# Side-chain substitutions in a minibinder against a bacterial HEPN domain protein

The site on this bacterial HEPN domain-containing protein is mostly helical and chemically mixed. Leucines and tyrosines lie among polar groups and charges of both signs, so a binder must cover the nonpolar patches without leaving buried polar atoms unpaired. The starting design is an 88-residue helical minibinder. All structures and binding effects described here are predicted by computation, and none has been measured.

Target sequence: MKHNDKNKAALIQYRIEQANNTIETVLLLIENDKYNAAVNRIYYGMFYILLAIAVKTGFETSKHQQLIGWFNKTFIKEDILPKRFGKTISQVFKSRQISDYEAFVEFEKKEVLQLFEDMKDFIKTLEEYLKNN

Starting binder sequence: MSSLIERLLSDVREIAKNMSPSQKFFALDLMELVQNGDISADVAMDLADQYDKQGGKGVREVVQRFLEALEAGDPDAFEKFMEALLEQ

Here is the predicted structure of the unmutated complex.
């Protein structure tokens, strides 16, 4: 009861910290011209903050597409969070899959810098949601 | 193989005792990127060195041992190293 709530709160805080530290990783990767790797970490930083939301609400899944689908249905479709985030997470998830499985696809700096701004906006907004809800 | 991996994990657990959460997260990021082929082993070691010079030590040593486990062919190396890092 109280113990379970403390474990839940600790896991939520862990995922928030994980997401925010990923921002630092992305910055270093961009500075070293590692753009495909940066896209990978942009996605995972966003994924980590979604896991924090899932823990808070009791939603459980091991599958990325189920988590994203749940997020879109629960928060985006119902106008709880801005609709741009549904597009952002879907775009970045798709870009991450392409980066992981398409040997000849390379992302350009301009594109990565935009995704990085979207990542920071996404993480900041969802962290504020977690604080206020 | 088992003996080597157990030795590497024992080392990582000792190193992890003195690592901050930020150091652990950064090491995990590099390890996953290497495992996925997103960066090479040499790039991972260079980034670990850059990070350690900025704020502490331990990231390079963890990543180095992870690369040894990958070279040894352990298909579960990432999960084992993640558990070893986060136990502390």
């Amino acid at each position: 009861m109280k113990h379970n709530d403390k474990n839940k709160a600790a896991l939520i805080q862990y995922r928030i910290e994980q997401a925010n530290n990923t921002i630092e990783t992305v910055l270093l990767l961009i500075e070293n011209d590692k753009y495909n790797a940066a896209v990978n970490r942009i996605y995972y930083g966003m994924f980590y903050i979604l896991l924090a939301i899932a823990v808070k609400t009791g939603f459980e899944t091991s599958k990325h597409q189920q988590l994203i689908g749940w997020f879109n249905k629960t928060f985006i479709k119902e106008d709880i969070l801005p609709k741009r985030f549904g597009k952002t997470i879907s775009q970045v998830f798709k870009s991450r899959q392409i980066s992981d499985y398409e040997a000849f696809v390379e992302f350009e700096k301009k594109e990565v810098l935009q995704l990085f701004e979207d990542m920071k906006d996404f993480i900041k907004t969802l962290e504020e949601y977690l604080k206020n809800n | 193989m088992s003996s080597l991996i157990e030795r590497l994990l024992s080392d990582v657990r000792e190193i992890a005792k003195n690592m901050s959460p930020s150091q652990k997260f950064f090491a995990l990021d590099l390890m996953e990127l290497v495992q996925n082929g997103d960066i090479s082993a040499d790039v991972a070691m260079d980034l670990a060195d850059q990070y350690d010079k900025q704020g502490g030590k331990g990231v390079r040593e963890v990543v180095q041992r992870f690369l040894e486990a990958l070279e040894a062919g352990d298909p579960d190396a990432f999960e084992k190293f993640m558990e070893a890092l986060l136990e502390q």

The binder's second helix places Ser22, Phe25, Phe26, Asp29, Glu32 and Leu33 against the target. Asp38 follows in a loop, and the third helix contributes Val43, Leu47 and Gln50. Each design is made from, and compared with, the reference: the best design so far, initially the starting one. Substitutions are always in the binder.

## 1. Asp29 to Tyr and Asp38 to Gln

With Asp29 changed to Tyr and Asp38 to Gln, the design is much less likely to bind, by the model. In the reference, Asp29 hydrogen-bonds to target Thr25 and forms a salt bridge with target Arg41, while Asp38 touches target Ala37. The variant cannot be placed reliably. A bulky neutral ring may fit poorly beside the arginine, but the two effects are not separated.

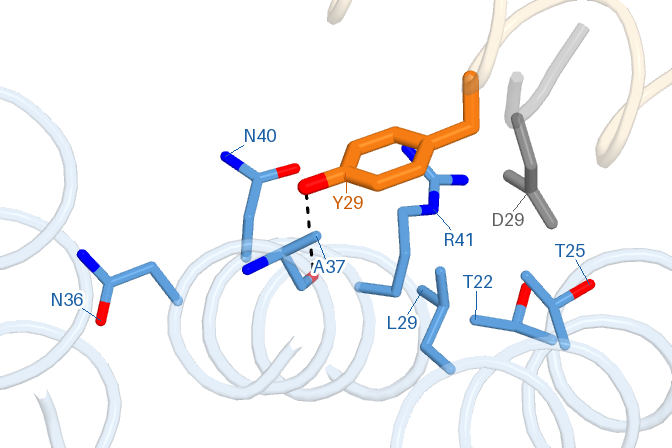
Asp29 to Tyr near target Thr25 and Arg41, with the old side chain gray, the new one orange and target residues blue. Each close-up shows one of several predicted models, with close polar atoms joined by dashes; the description keeps to bonds found in a majority of the models.

## 2. Gln54 to Lys

Changing Gln54 to Lys makes binding more likely in the model. The glutamine, in the third helix, has no consistent partner, and the lysine only grazes target Leu28 and Glu31. A positive charge near that glutamate may help even without close pairing. This design becomes the reference.

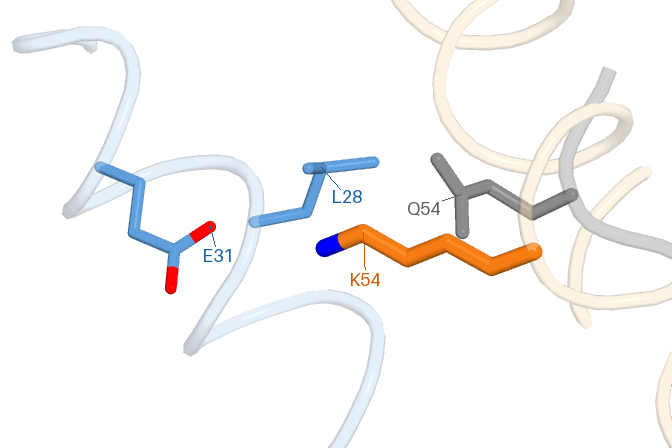
Gln54 to Lys, with target Leu28 and Glu31.

## 3. Asp29 to Glu

Asp29 to Glu leaves the design far less likely to bind, by the model. Glutamate keeps the interactions with target Thr25 and Arg41 and adds a hydrogen bond to target Thr22, although binder Leu86 loses contact with target Tyr14. These contacts do not readily explain so large a drop. The extra methylene may disturb how the helix sits, and Asp29 stays.

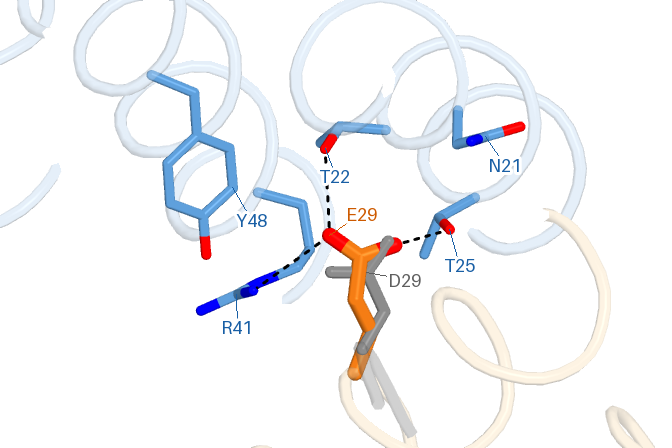
Asp29 to Glu, with target Thr22, Thr25 and Arg41.

## 4. Asp38 to Glu

The model rates Asp38 to Glu as more likely to bind. Both acids lie near the like charge of target Asp100, but the longer one also rests against target Ala37 and Asn40 and hydrogen-bonds to target Ser99. In this loop, the added reach appears useful. Glu38 is carried forward.

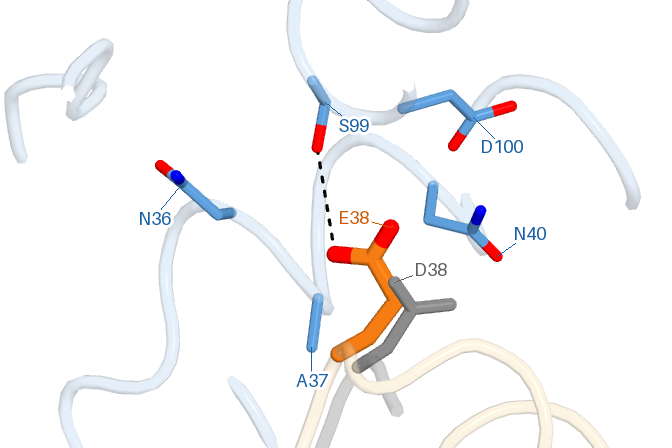
Asp38 to Glu, with target Ala37, Asn40, Ser99 and Asp100.

## 5. Val43 to Glu and Gly55 to Lys

Together, Val43 to Glu and Gly55 to Lys raise the modelled likelihood of binding. Glu43 keeps the valine's contact with target Lys34 and adds a salt bridge to it. Lys55 pairs with target Glu24, where glycine had no partner, and binder Lys54 now pairs with target Glu31. Matching charges along the third helix plausibly explain the gain, though neither substitution can be credited alone. Both enter the reference.

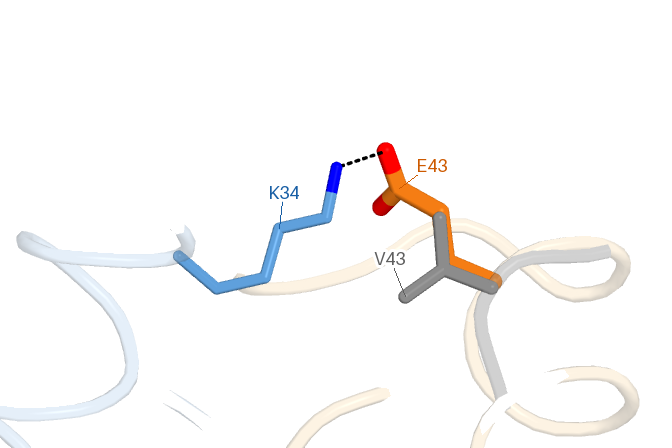
Val43 to Glu, with target Lys34.

## 6. Phe26 to Tyr and Asp29 to Leu

A design combining Phe26 to Tyr with Asp29 to Leu is much less likely to bind, by the model. No dependable arrangement of the complex emerges. Phe26 normally lies against target Thr25 and Leu28, where an added hydroxyl might be awkward, and leucine cannot reproduce the polar interactions of Asp29. The pair is discarded.

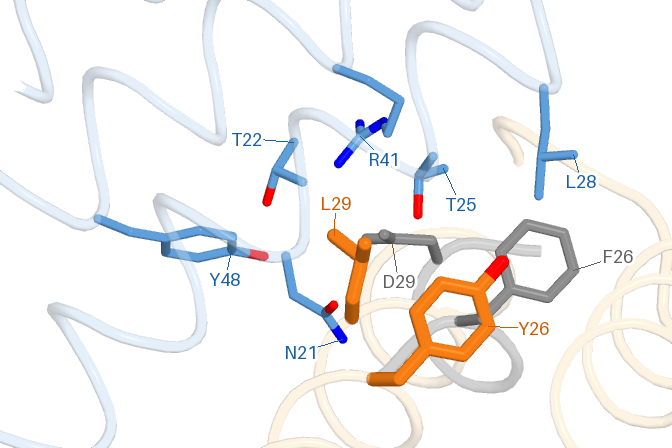
Phe26 to Tyr and Asp29 to Leu, with target Thr25, Leu28 and Arg41.

## 7. Phe25 to Glu and Leu33 to Ala

When Phe25 becomes Glu and Leu33 becomes Ala, predicted binding is far less likely. The model finds no convincing placement for the binder. In the reference, Phe25 covers target Tyr14, Glu17, Gln18 and Asn21, and Leu33 nestles among target Leu29, Ala37, Asn40 and Arg41. Losing nonpolar bulk at both positions, while introducing an acid near target Glu17, is a plausible cause.

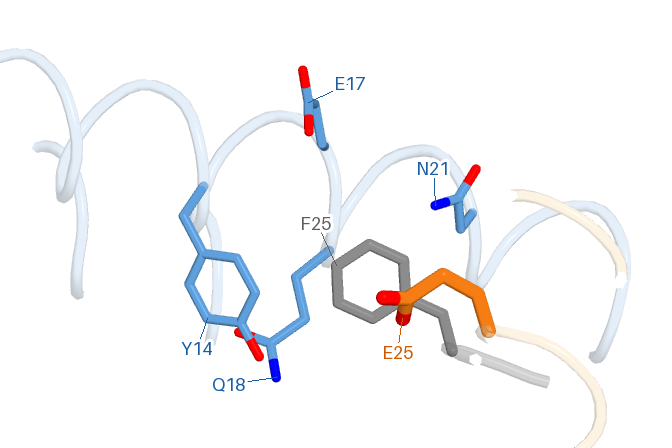
Phe25 to Glu, with target Tyr14, Glu17, Gln18 and Asn21.

## 8. Phe26 to Leu and Asp29 to Leu

Phe26 to Leu with Asp29 to Leu gives a design that the model considers much less likely to bind. Its position on the target is uncertain. Position 26 stays nonpolar but loses its ring, and position 29 loses its charge. Sharing Leu29 with design 6 makes that substitution a suspect, although both designs also alter Phe26.

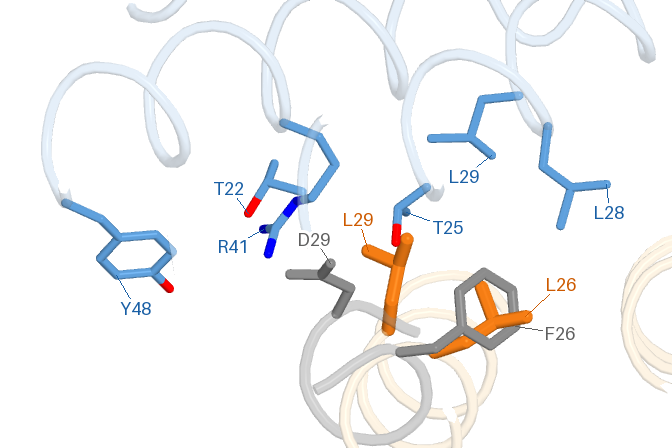
Phe26 to Leu and Asp29 to Leu, with target Thr25, Leu28 and Arg41.

## 9. Asp29 to Glu and Glu32 to Ser

Substituting Glu for Asp29 and Ser for Glu32 makes the design less likely to bind, by the model. Glu29 retains the salt bridge to target Arg41 but not the hydrogen bond to target Thr25. Ser32 only brushes the arginine with which Glu32 paired, and binder Leu33 loses contact with target Asn40. The polar network appears weakened, so the reference stands.

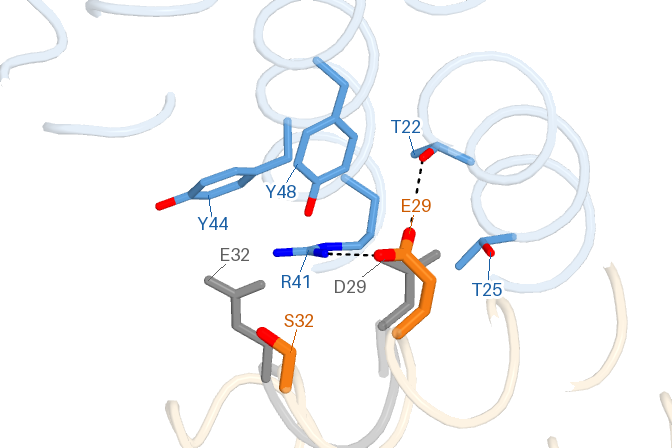
Asp29 to Glu and Glu32 to Ser, with target Thr25 and Arg41.

## 10. Glu32 to Tyr and Leu47 to Pro

Modelled binding becomes far less likely with Glu32 to Tyr and Leu47 to Pro. The complex has no well-defined geometry. Tyrosine cannot form the salt bridge to target Arg41, and proline replaces a side chain that meets target Leu28 and Asn32. Proline also lacks a backbone NH and may distort the third helix, but its share of the loss is unknown.

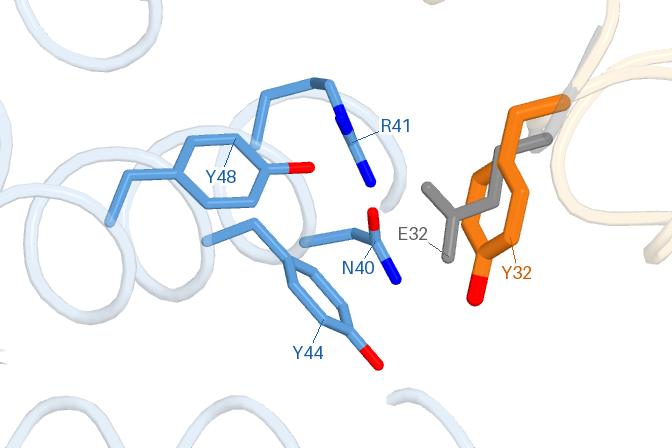
Glu32 to Tyr, with target Arg41, Tyr44 and Tyr48.

## 11. Phe25 to Ser, Glu38 to Tyr and Ile39 to Phe

The design carrying Phe25 to Ser, Glu38 to Tyr and Ile39 to Phe is much less likely to bind, by the model. The binder shifts, and none of the new side chains holds a stable contact. Phe25 had covered the patch around target Tyr14, Glu38 had touched target Ala37 and Asn40, and Ile39 had skimmed that alanine. Binder Leu33, Glu43 and Leu47 also lose partners. Removing the helix's ring, crowding the loop, or both could be responsible.

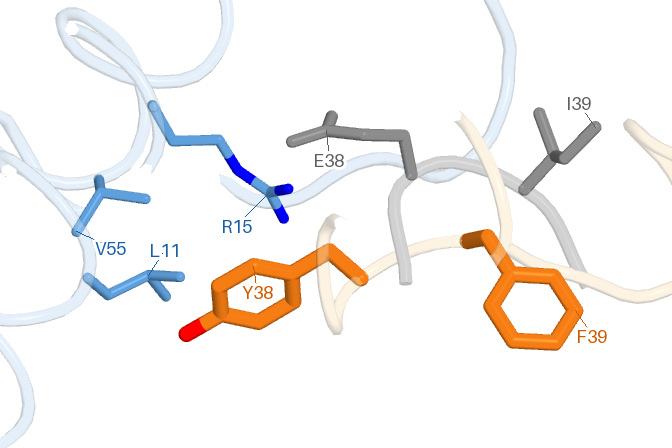
Glu38 to Tyr and Ile39 to Phe, with the old binder overlaid on the new pose and target Leu11, Arg15 and Val55 drawn.

## 12. Glu32 to Gln, Met82 to Glu and Leu86 to Phe

With Glu32 to Gln, Met82 to Glu and Leu86 to Phe, the model finds binding more likely. Gln32 exchanges a salt bridge for hydrogen bonds to target Arg41 and Tyr48, and lies against target Tyr44. Its amide can both donate and accept hydrogen bonds, which may suit these neighbors. In the fifth helix, Glu82 hydrogen-bonds to target Tyr14, where methionine had no lasting contact, and Phe86 meets that ring more fully than leucine did. The credit cannot be divided, and all three are carried forward.

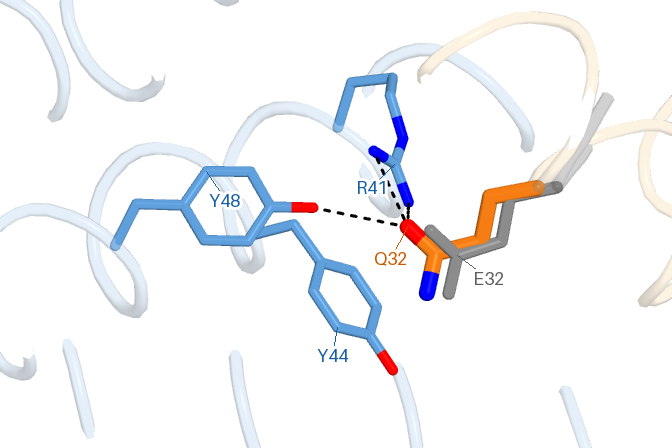
Glu32 to Gln, with target Arg41, Tyr44 and Tyr48.

## 13. Asp29 to Ser and Phe86 to Leu

Asp29 to Ser, paired with Phe86 to Leu, lowers the predicted likelihood of binding. Serine hydrogen-bonds to target Arg41 but gives up the salt bridge and the contacts with target Thr25. Leu86 still touches target Tyr14, so the contacts point toward position 29 without isolating it. Neither substitution is kept.

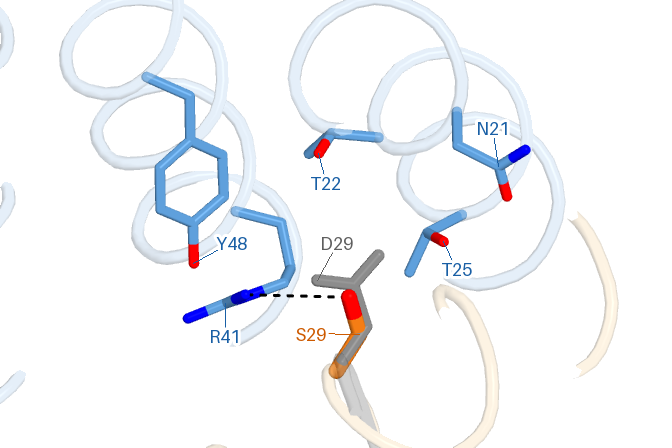
Asp29 to Ser, with target Thr25 and Arg41.

## 14. Lys55 to Tyr

After Lys55 to Tyr, the design is about as likely to bind as the reference, by the model. Tyrosine lies against target Glu24 and hydrogen-bonds to it, perhaps offsetting the lost salt bridge. Binder Lys54 also stops pairing with target Glu31. Lys55 is retained.

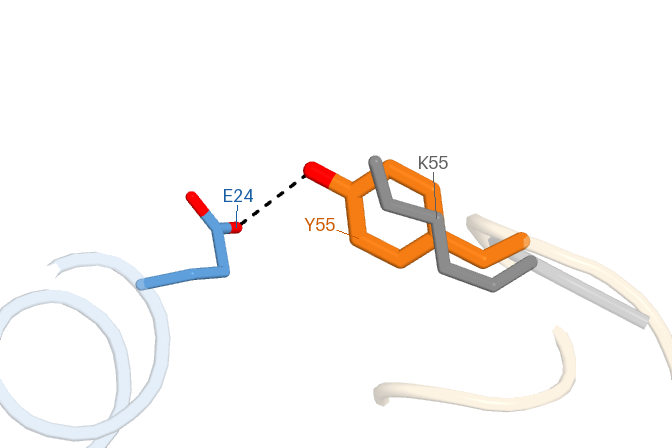
Lys55 to Tyr, with target Glu24.

## 15. Lys54 to Phe

Lys54 to Phe leaves the modelled likelihood of binding essentially unchanged. The salt bridge to target Glu31 disappears, and the ring finds no regular partner. That bridge therefore seems dispensable here, and the earlier gain from lysine may not rest on charge alone. Lys54 stays.

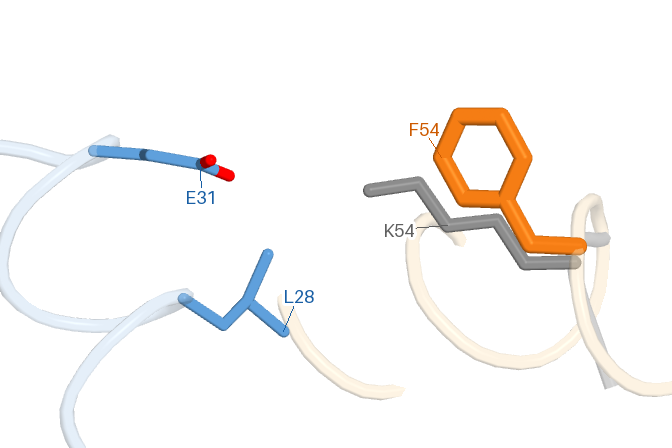
Lys54 to Phe, with target Leu28 and Glu31.

## 16. Glu43 to Trp

The model judges Glu43 to Trp about equally likely to bind. Tryptophan loses the salt bridge to target Lys34 but lies against both that lysine and target Asn32. Broader surface contact may compensate for the missing charge. The reference keeps Glu43.

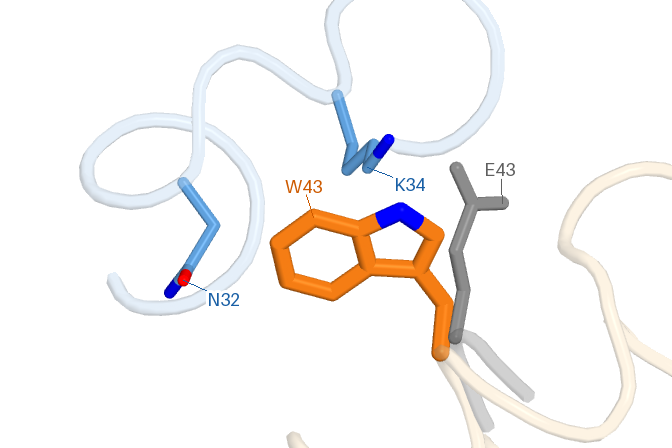
Glu43 to Trp, with target Asn32 and Lys34.

## 17. Ser22 to Asn

With Ser22 changed to Asn, predicted binding is about as likely as before. Serine hydrogen-bonds to target Asn21, whereas asparagine makes only glancing contact, suggesting that this bond contributes little. Ser22 remains.

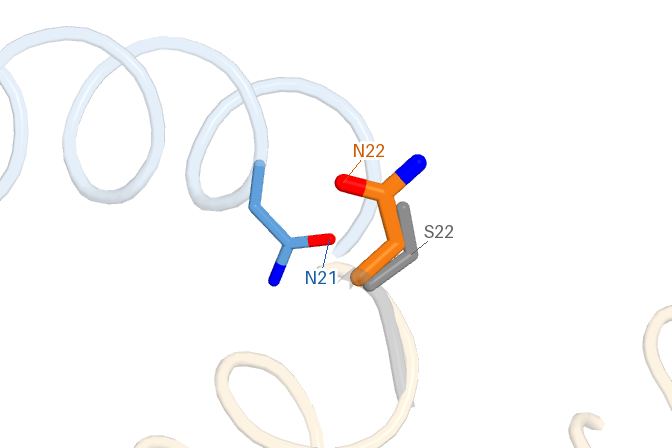
Ser22 to Asn, with target Asn21.

## The final design

Design 12 is the best overall and is much more likely to bind than the starting design, by the model. It carries Glu32 to Gln, Asp38 to Glu, Val43 to Glu, Gln54 to Lys, Gly55 to Lys, Met82 to Glu and Leu86 to Phe. Its interface is predicted with confidence, although the hydrogen bond to target Ser99 from design 4 does not persist.

Final binder sequence: MSSLIERLLSDVREIAKNMSPSQKFFALDLMQLVQNGEISADEAMDLADQYDKKKGKGVREVVQRFLEALEAGDPDAFEKFEEALFEQ

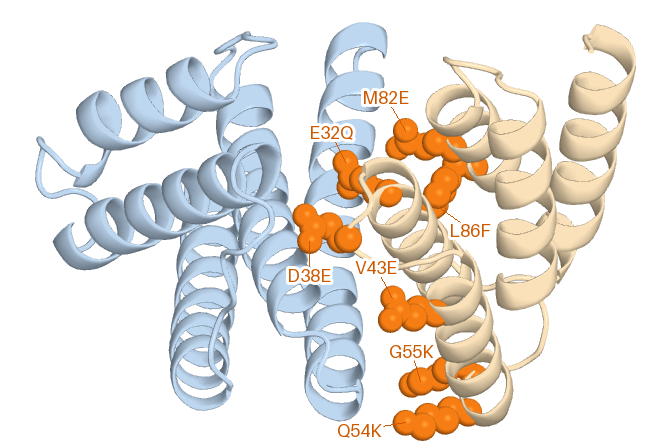
The final complex, with the target pale blue, the binder pale orange and side chains that differ from the start as orange spheres.

## What the predictions favor

The predictions favor a short acid at binder position 29, engaging target Thr25 and Arg41. Every design replacing this aspartate fares worse, even with glutamate alone. Around it, they favor keeping nonpolar Phe25 by target Tyr14, Phe26 and Leu47 by target Leu28, and Leu33 by target Leu29 and Ala37, although these were altered only in combinations.

Glutamate is preferred to aspartate at binder position 38. Gln32, facing target Arg41 and Tyr48, is favored as a set with Glu82 and Phe86 beside target Tyr14. Charges complementary to target Lys34, Glu31 and Glu24 suit binder positions 43, 54 and 55, but each position also accepts an aromatic residue on its own, and position 22 tolerates asparagine.

The changes to avoid, on these predictions, are lengthening or neutralizing Asp29, stripping nonpolar bulk from the second helix and, probably, putting proline in the third.